# Fitting a minibinder to an acyl-CoA thioesterase

The surface covered by this binder, on an acyl-CoA thioesterase from Acidobacteriota, consisted of a β-strand, a neighboring helix and the loops around them. All structures and binding effects described here were computed, and would need confirming by experiment.

Target sequence: MNGMTGTAVNAVGGEVPASEIEVEVRYKETDQMGVVHHSNYLVWFELARTHHCRVAGMAYRKIEDEGYWLMVTGVQLKYRGGARYGDRVRVVCWLDRLKSRAMSFGYRVEVDERVLVEGRTDHVWVDKASGNHCRMPEVVVPIFRSMEGQKQA

Starting minibinder, 69 residues: MFEIDPKKYPLGSIEAIHEILDEVLKKEFGRPFTEADLEDYTITIPLGPDEESIKKYLVKLKIEKEKKS

A model of the two together, with the target as the first chain:
């Protein structure tokens, strides 16, 4: 499995590690004109985010096994074009913002060298047992901090 | 106003976001649309970050068509 394969610029202008996955578009993911359905990018974002966490050293499922959800509380999608049936799609993912109770991931959807869709998902930590917003579990803090990139001297 | 019932749509699920996206886009265009019609649009769906939002949401959706950049 590939590790971090590149970098991206986060919401505050910092350079951060980025990962990527490759997806091949299926007929079921497209409309009658062969263009990928708009909500399917959210599925790809989830796949890319899960991969990003794993290559950083955290299996996403382990968060849930420990009794927490990383719940989506916001989505932004910027469309510049649509992916099509048969495209080999790259989804680039990075940690865009990290806070003690929340975080955001950034995404770019690319075919060849063209950026088709840009995205962001916002998340909060939730304790499964109480259903309440909580702080990021201490066990995962080092992993998510490693996704913030290098600090300035 | 568009309200989401968290018992019907567990928040953070792709299914809930799909339904929100579909309904919002139908209202924005007011007609059938194709995926190509979305070009140059930015769609923002803020669902809220706290526990009261988990139980009930007032979704403040933002849809913007990008002008030449």
């Amino acid at each position: 499995m590939n590790g971090m394969t590149g970098t991206a610029v986060n919401a505050v202008g910092g350079e951060v590690p980025a990962s990527e996955i490759e997806v091949e578009v299926r007929y079921k993911e497209t409309d009658q004109m062969g263009v990928v359905h708009h909500s399917n990018y959210l599925v790809w974002f989830e796949l890319a985010r899960t991969h990003h966490c794993r290559v950083a050293g955290m299996a996403y499922r382990k968060i849930e096994d420990e009794g927490y959800w990383l719940m989506v509380t916001g989505v932004q999608l910027k469309y510049r074009g649509g992916a099509r049936y048969g495209d080999r799609v790259r989804v680039v993912c990075w940690l865009d913002r990290l806070k003690s109770r929340a975080m955001s991931f950034g995404y770019r959807v690319e075919v060849d060298e063209r950026v088709l869709v840009e995205g962001r998902t916002d998340h909060v930590w939730v304790d499964k047992a109480s259903g309440n917003h909580c702080r990021m579990p201490e066990v995962v803090v080092p992993i998510f901090r490693s996704m913030e990139g290098q600090k300035q001297a | 106003m568009f309200e989401i019932d968290p018992k019907k749509y567990p928040l953070g699920s792709i299914e809930a976001i799909h339904e929100i996206l579909d309904e919002v886009l139908k209202k924005e265009f007011g007609r059938p649309f194709t995926e190509a019609d979305l070009e140059d649009y930015t769609i923002t769906i803020p669902l809220g970050p706290d526990e009261e939002s988990i139980k009930k949401y007032l979704v403040k959706l933002k849809i913007e068509k990008e002008k030449k950049s």

In the starting model, the binder's first helix lay against the target's His38, Ser39 and Leu42, while binder residues 40 to 47 paired with the target strand from Thr73 to Tyr79. Each variant was built on, and compared with, the best design so far, called the reference.

## 1. G12A, H18Y, I43E

With G12A, H18Y and I43E in place, the target was predicted to be engaged worse than by the reference. The binder's His18 had hydrogen-bonded to the backbone of target Ser39, and its Ile43 had rested against target Tyr79. A charge beside that ring may have been costly, but the variant could not be placed reliably and was dropped.

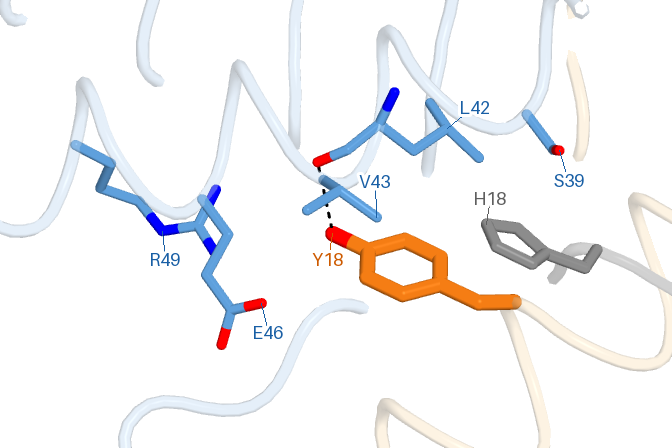
H18Y near the target's Ser39, Leu42 and Val43, with the old side chain gray, the new one orange and target residues blue. The close-ups each come from a single predicted structure, whose polar contacts are dashed; only those that persist from model to model count as bonds in the text.

## 2. H18Q, D22P, T42V

With H18Q, D22P and T42V, the binder's predicted grip was about the same, and the reference stayed. Binder Asp22 had hydrogen-bonded to target His38, and proline usually strains a helix, so the old contacts did not explain the tie. The new geometry was uncertain.

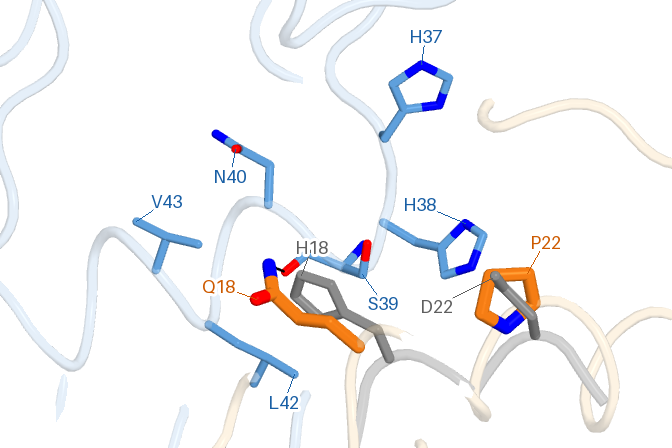
H18Q and D22P beside the target's His38, Ser39 and Leu42.

## 3. H18K, I43V, I45L, I54L

With H18K, I43V, I45L and I54L installed, the design was modelled as a superior binder and became the reference. Binder Lys18 gave up histidine's hydrogen bond but lay along target Ser39, Leu42 and now Val43. The binder's Val43 and Leu45 preserved the strand pairing, and its Leu54 newly reached target Met71 and Val124. Broader nonpolar contact may have helped, though no substitution was tested alone.

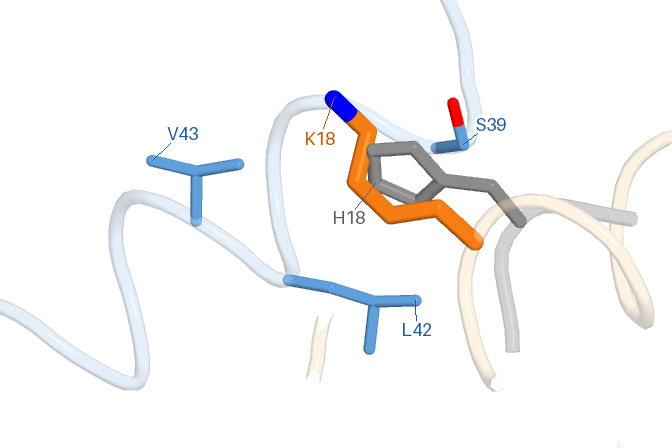
H18K with the target's Ser39, Leu42 and Val43.

## 4. L25E, E39N, Y41V

L25E, E39N and Y41V seemed to hurt predicted binding and were discarded. Binder Leu25 had leaned on target His38, and binder Tyr41 had shared a backbone hydrogen bond with target Tyr79. Losing bulky hydrophobic side chains could have loosened this region, but no dependable structure emerged to check.

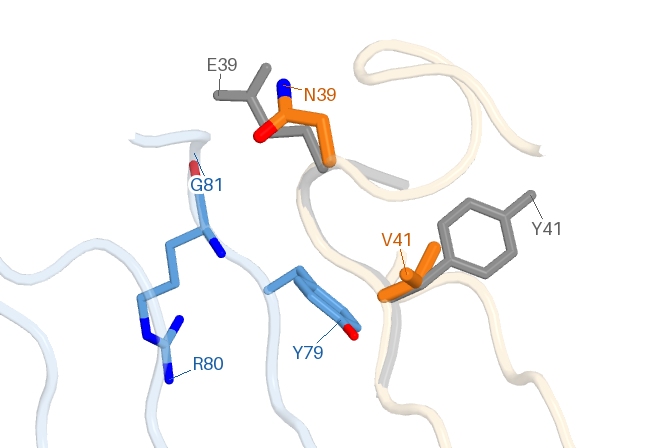
Y41V and E39N near the target's Tyr79, Arg80 and Gly81.

## 5. L45K, E51P

L45K and E51P sharply lowered computed affinity, so the reference held. Binder Leu45 had paired with target Val75, whereas binder Glu51 had only grazed the target. Although the new arrangement was unresolved, a lysine beside nonpolar Val75 was a plausible culprit, since charged groups resist being taken out of water.

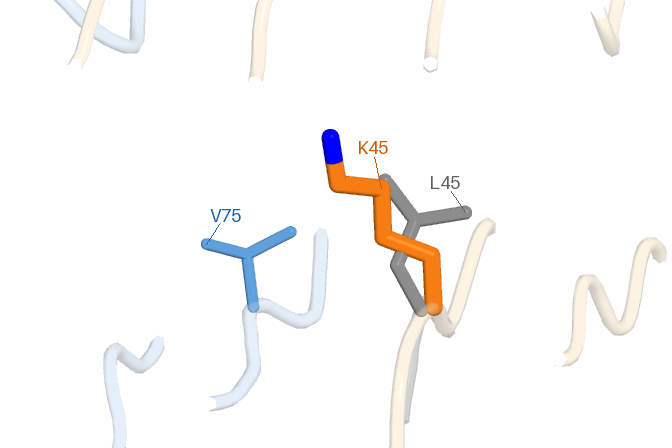
L45K next to the target's Val75.

## 6. L21V, E35Q, T42E, E66D

Once L21V, E35Q, T42E and E66D were made, binding was expected to be poorer, and none was kept. Binder Leu21 had touched target His38, Ser39 and Leu77, a span that valine may have been too short to cover. E35Q removed a negative charge near target Asp31, but any benefit was hidden in a variant with no clear binding mode.

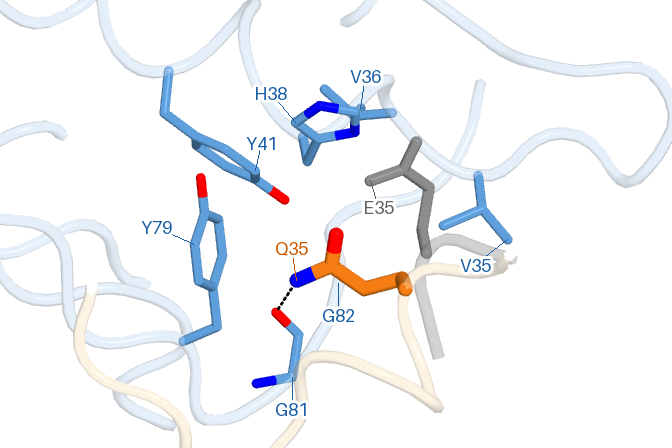
E35Q among the target's Val35, Val36, His38 and Tyr79.

## 7. L38R, D40E, E66A

Carrying L38R, D40E and E66A, the binder was predicted to engage the target less well than the reference, which remained. Binder Leu38 had nestled against the rings of target His38 and Tyr79. A long, charged arginine probably suited that spot less well, though its position could not be established.

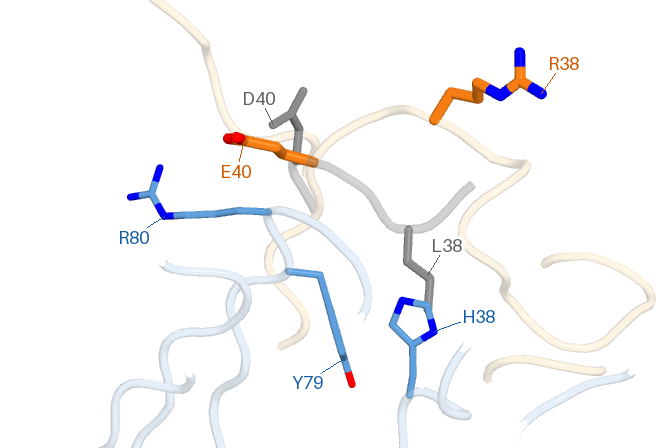
D40E and L38R with the target's His38, Tyr79 and Arg80.

## 8. D22N, E39P, L47V

With D22N, E39P and L47V, the modelled grip was far worse, and the set was rejected. The binder's Asp22 had bonded to target His38, and its Leu47 had both paired with and pressed against target Thr73. Valine's shorter reach or a proline-stiffened loop might have been responsible; the model was too uncertain to say.

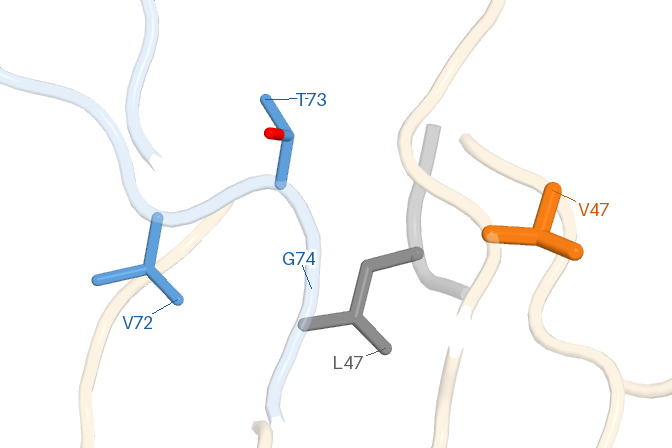
L47V, overlaid on the earlier design's pose, near the target's Val72, Thr73 and Gly74.

## 9. F33L, E35H, L47I

F33L, E35H and L47I produced a superior binder in the prediction, and it became the reference. Binder Glu35 had hydrogen-bonded to target His38 but sat near the like-charged Asp31. His35 instead settled against the target's Val35, Tyr41, Tyr79, Gly81 and Gly82, bonding to the Gly81 backbone.

Binder Ile47 kept the contacts with target Thr73, while the binder's Leu21, Asp22 and Leu33 loosened or lost their hold on target His38. Relief of repulsion and a snug histidine ring may have outweighed those losses.

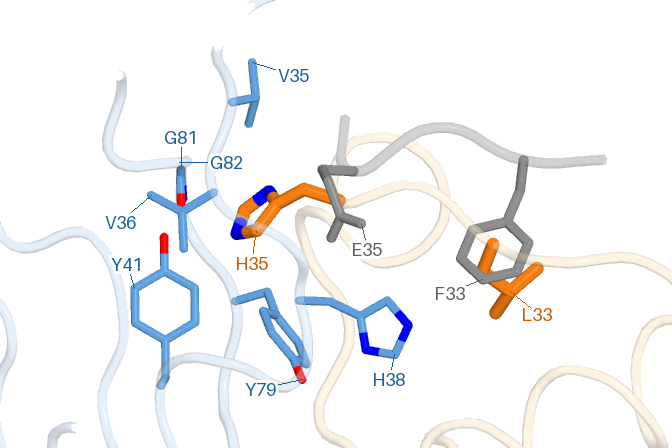
E35H and F33L among the target's Val35, His38, Tyr41, Tyr79 and Gly81.

## 10. L11P, D22N, D40L, V43T

L11P, D22N, D40L and V43T appeared to hurt computed binding badly and were dropped. All four binder positions had met the target, at Met71, Ser39, Tyr79 and Leu77 respectively. With so much disturbed and no trustworthy structure, the cause remained open.

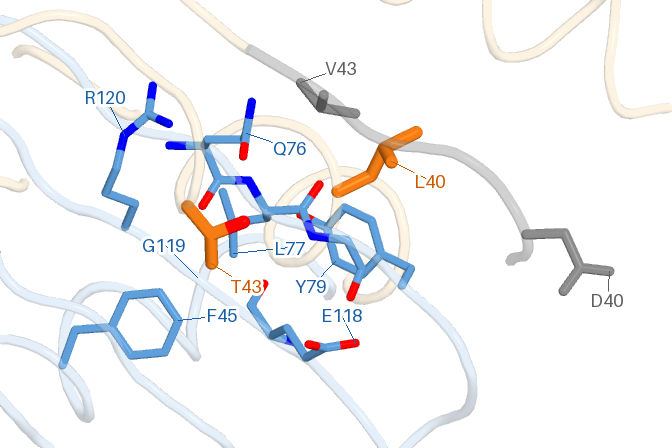
V43T and D40L, superimposed on the earlier design's pose, beside the target's Leu77, Lys78 and Tyr79.

## 11. I17L, L38Y

I17L and L38Y greatly lowered predicted affinity, leaving the reference unchanged. Binder Ile17 had fitted against target Val72 and Val75, and binder Leu38 against target His38 and Tyr79. No firm placement was found, but altered branching or a larger ring could have spoiled the fit: hydrophobic side chains also have to match in shape.

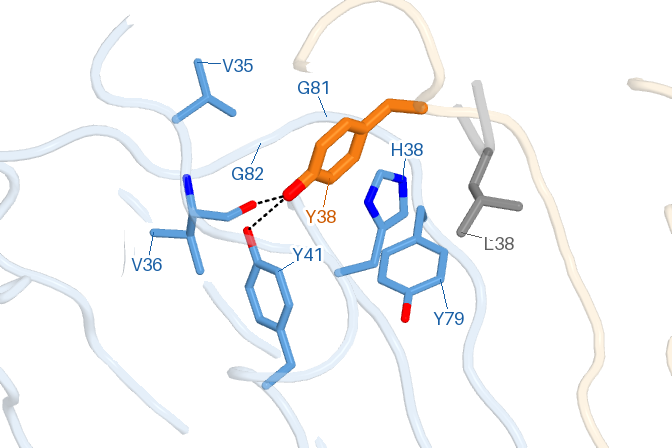
L38Y near the target's Val36, His38 and Tyr79.

## 12. K18E, Y41F, T44L, L45R

After K18E, Y41F, T44L and L45R, binding was expected to be far poorer, and the variant was set aside. Leucine could not reproduce the side-chain hydrogen bond from binder Thr44 to target Gln76, and arginine put a charge where binder Leu45 had covered target Val75. Either might have mattered, as might the charge reversal at position 18, but the new contacts were unknown.

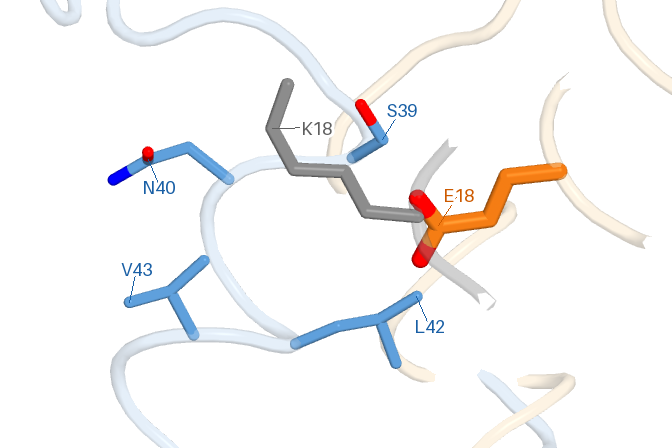
K18E, laid onto the earlier design's pose, with the target's Ser39, Asn40 and Val43.

## 13. I14V, L21R, L38N

With I14V, L21R and L38N in place, modelled engagement was far worse than for the reference, which stood. The binder's Ile14 had contacted target Leu42 and Glu46, its Leu21 target Ser39, and its Leu38 target His38 and Tyr79. Making these side chains smaller or polar probably eroded the packing, though no convincing complex was obtained.

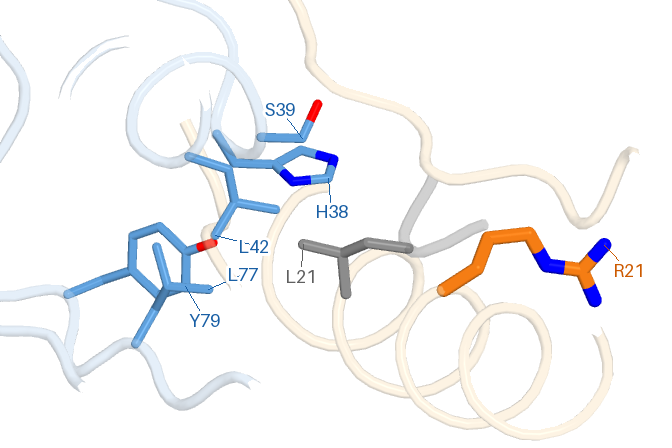
L21R, placed on the earlier design's pose, near the target's His38, Ser39 and Leu77.

## 14. K27R, P46D

With K27R and P46D, the binder was predicted to grip far better and became the reference. Direct contacts did not explain this: binder position 27 had no stable partner before or after, and binder Asp46 lay near the like-charged target Asp122.

Elsewhere, binder Leu11 gained a backbone hydrogen bond with target Val72. Proline lacks an amide hydrogen and fits poorly within strands, so its removal may have let the binder settle more comfortably.

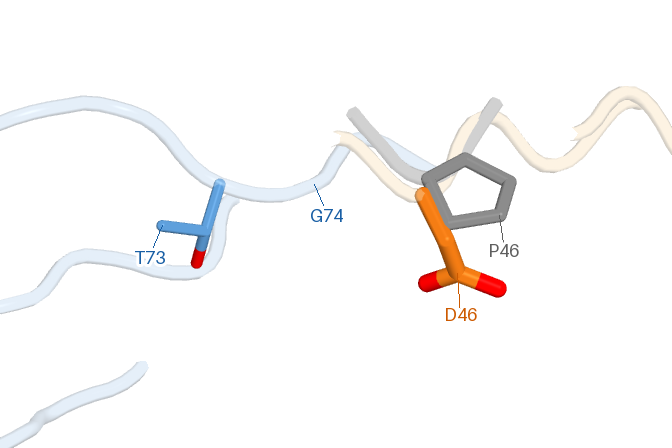
P46D beside the target's Thr73 and Gly74.

## 15. E19D, D40G, L54P

With E19D, D40G and L54P installed, the design was computed to be a superior binder and took over as the reference. Binder positions 19 and 54 made no lasting target contact, and Gly40 retained the backbone bond to target Tyr79. The backbones of binder Leu33 and His35 gained hydrogen bonds to target His38 and Asp31, respectively. Glycine's flexibility perhaps allowed the preceding loop to adjust.

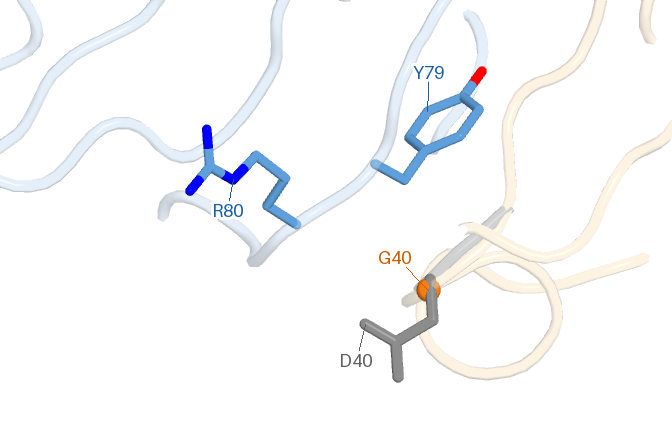
D40G with the target's Tyr79 and Arg80.

## 16. I17V, L45K, I47L

I17V, L45K and I47L seemed to do great harm to predicted binding and were not retained. The replaced binder side chains had rested on target Val72, Val75 and Thr73, respectively. Leucine had served at position 47 before, while a charge at 45 again accompanied a large loss. That made lysine the leading suspect, although the binding geometry was undetermined.

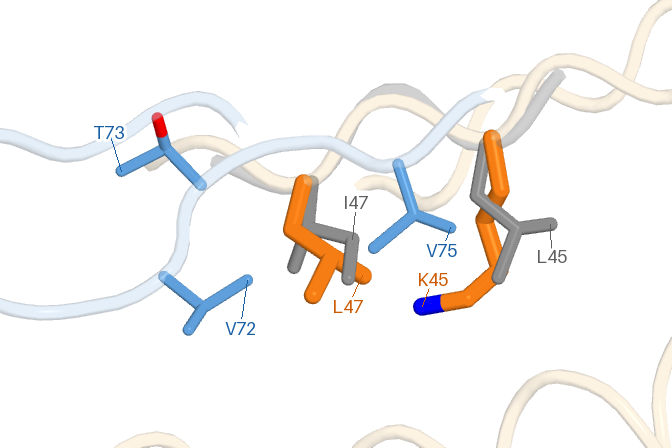
L45K and I47L against the target's Val72, Thr73 and Val75.

## 17. L38Y, L45G, E66R

Once L38Y, L45G and E66R were made, binding was expected to be much poorer, and the reference stayed. Binder Tyr38 kept leucine's contacts and added a hydrogen bond to the target's Val36 backbone. Binder Gly45 still paired with target Val75 but had no side chain to cover it, and binder Arg66 bonded to the target's Tyr79 backbone while approaching its like-charged Arg80.

The binder also lost its backbone bonds to target Val72, His38 and Asp31. The added contacts apparently could not compensate.

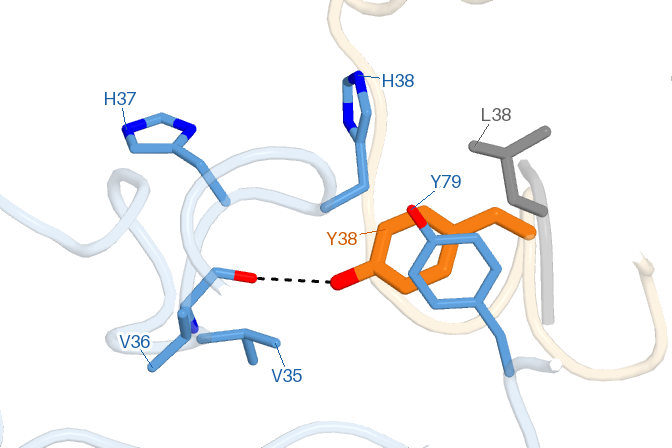
L38Y among the target's Val35, Val36, His38 and Tyr79.

## 18. E15V, T34Y, I47N

With E15V, T34Y and I47N in place, predicted engagement fell far below the reference, and all were discarded. Binder Tyr34 gained contact with target Asp31, while position 15 lost its faint touch on target Val43. Binder Asn47 held the backbone bond to target Thr73 but lost the packing there, and binder Leu11's bond to target Val72 vanished. This end of the strand may have needed a nonpolar side chain.

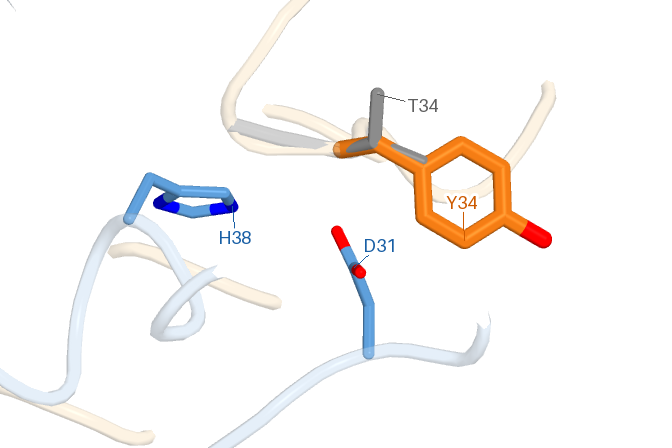
T34Y beside the target's Asp31 and His38.

## 19. G12K, I14L, I20V

With G12K, I14L and I20V, the modelled grip improved, and the substitutions were kept. Where binder Gly12 had only brushed target Trp69, Lys12 lay against it and formed a salt bridge with target Glu64. Binder Leu14 retained contact with target Leu42 and Glu46, added a backbone hydrogen bond to the latter, and reached the target's Phe45, Val72 and Thr121. Binder Val20 had no steady target contact, so charge pairing and fuller packing were the likelier contributors.

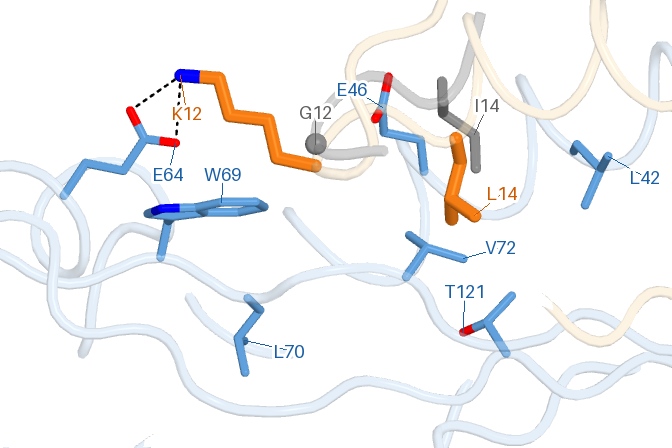
I14L and G12K with the target's Leu42, Glu46, Glu64, Trp69 and Val72.

## What this target wants from a binder

Variant 19 was the best design overall, with a confidently modelled interface and far better predicted binding than the start.

Its sequence: MFEIDPKKYPLKSLEAIKDVLDEVLKREFGRPLTHADLEGYTVTLDIGPDEESPKKYLVKLKIEKEKKS

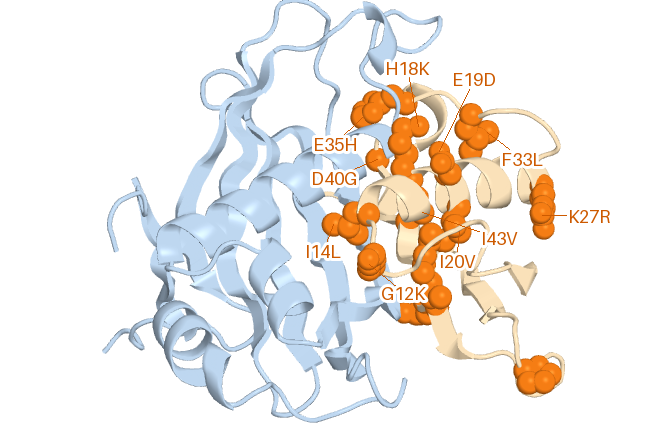
The whole final complex, with the target pale blue, the binder pale orange and side chains that differ from the start as orange spheres.

The predictions favored a binder strand paired with the backbone of the target's Thr73, Val75, Leu77 and Tyr79, backed by aliphatic side chains: valine at binder position 43, leucine at 45 and isoleucine at 47. Binder Thr44 supplied a hydrogen bond to target Gln76, and the preferred strand had glycine at 40 and no proline at 46.

In and just before the binder's helix, they favored nonpolar Leu11, Leu14 and Ile17 around target Val72, a lysine at 12 to meet target Glu64 and Trp69, and another at 18 lying along the target helix. In the binder's loop, they preferred histidine at 35, facing target Gly81 and Gly82, and leucine at 38, against target His38 and Tyr79.

The predictions disfavored variants with a charge or glycine at binder position 45, polar residues at 43 or 47, or any tested replacement of Ile17, Leu21 or Leu38. Because substitutions always came in groups, these preferences were inferences. Taken together, they favored intact backbone pairing with well-fitted nonpolar side chains alongside it.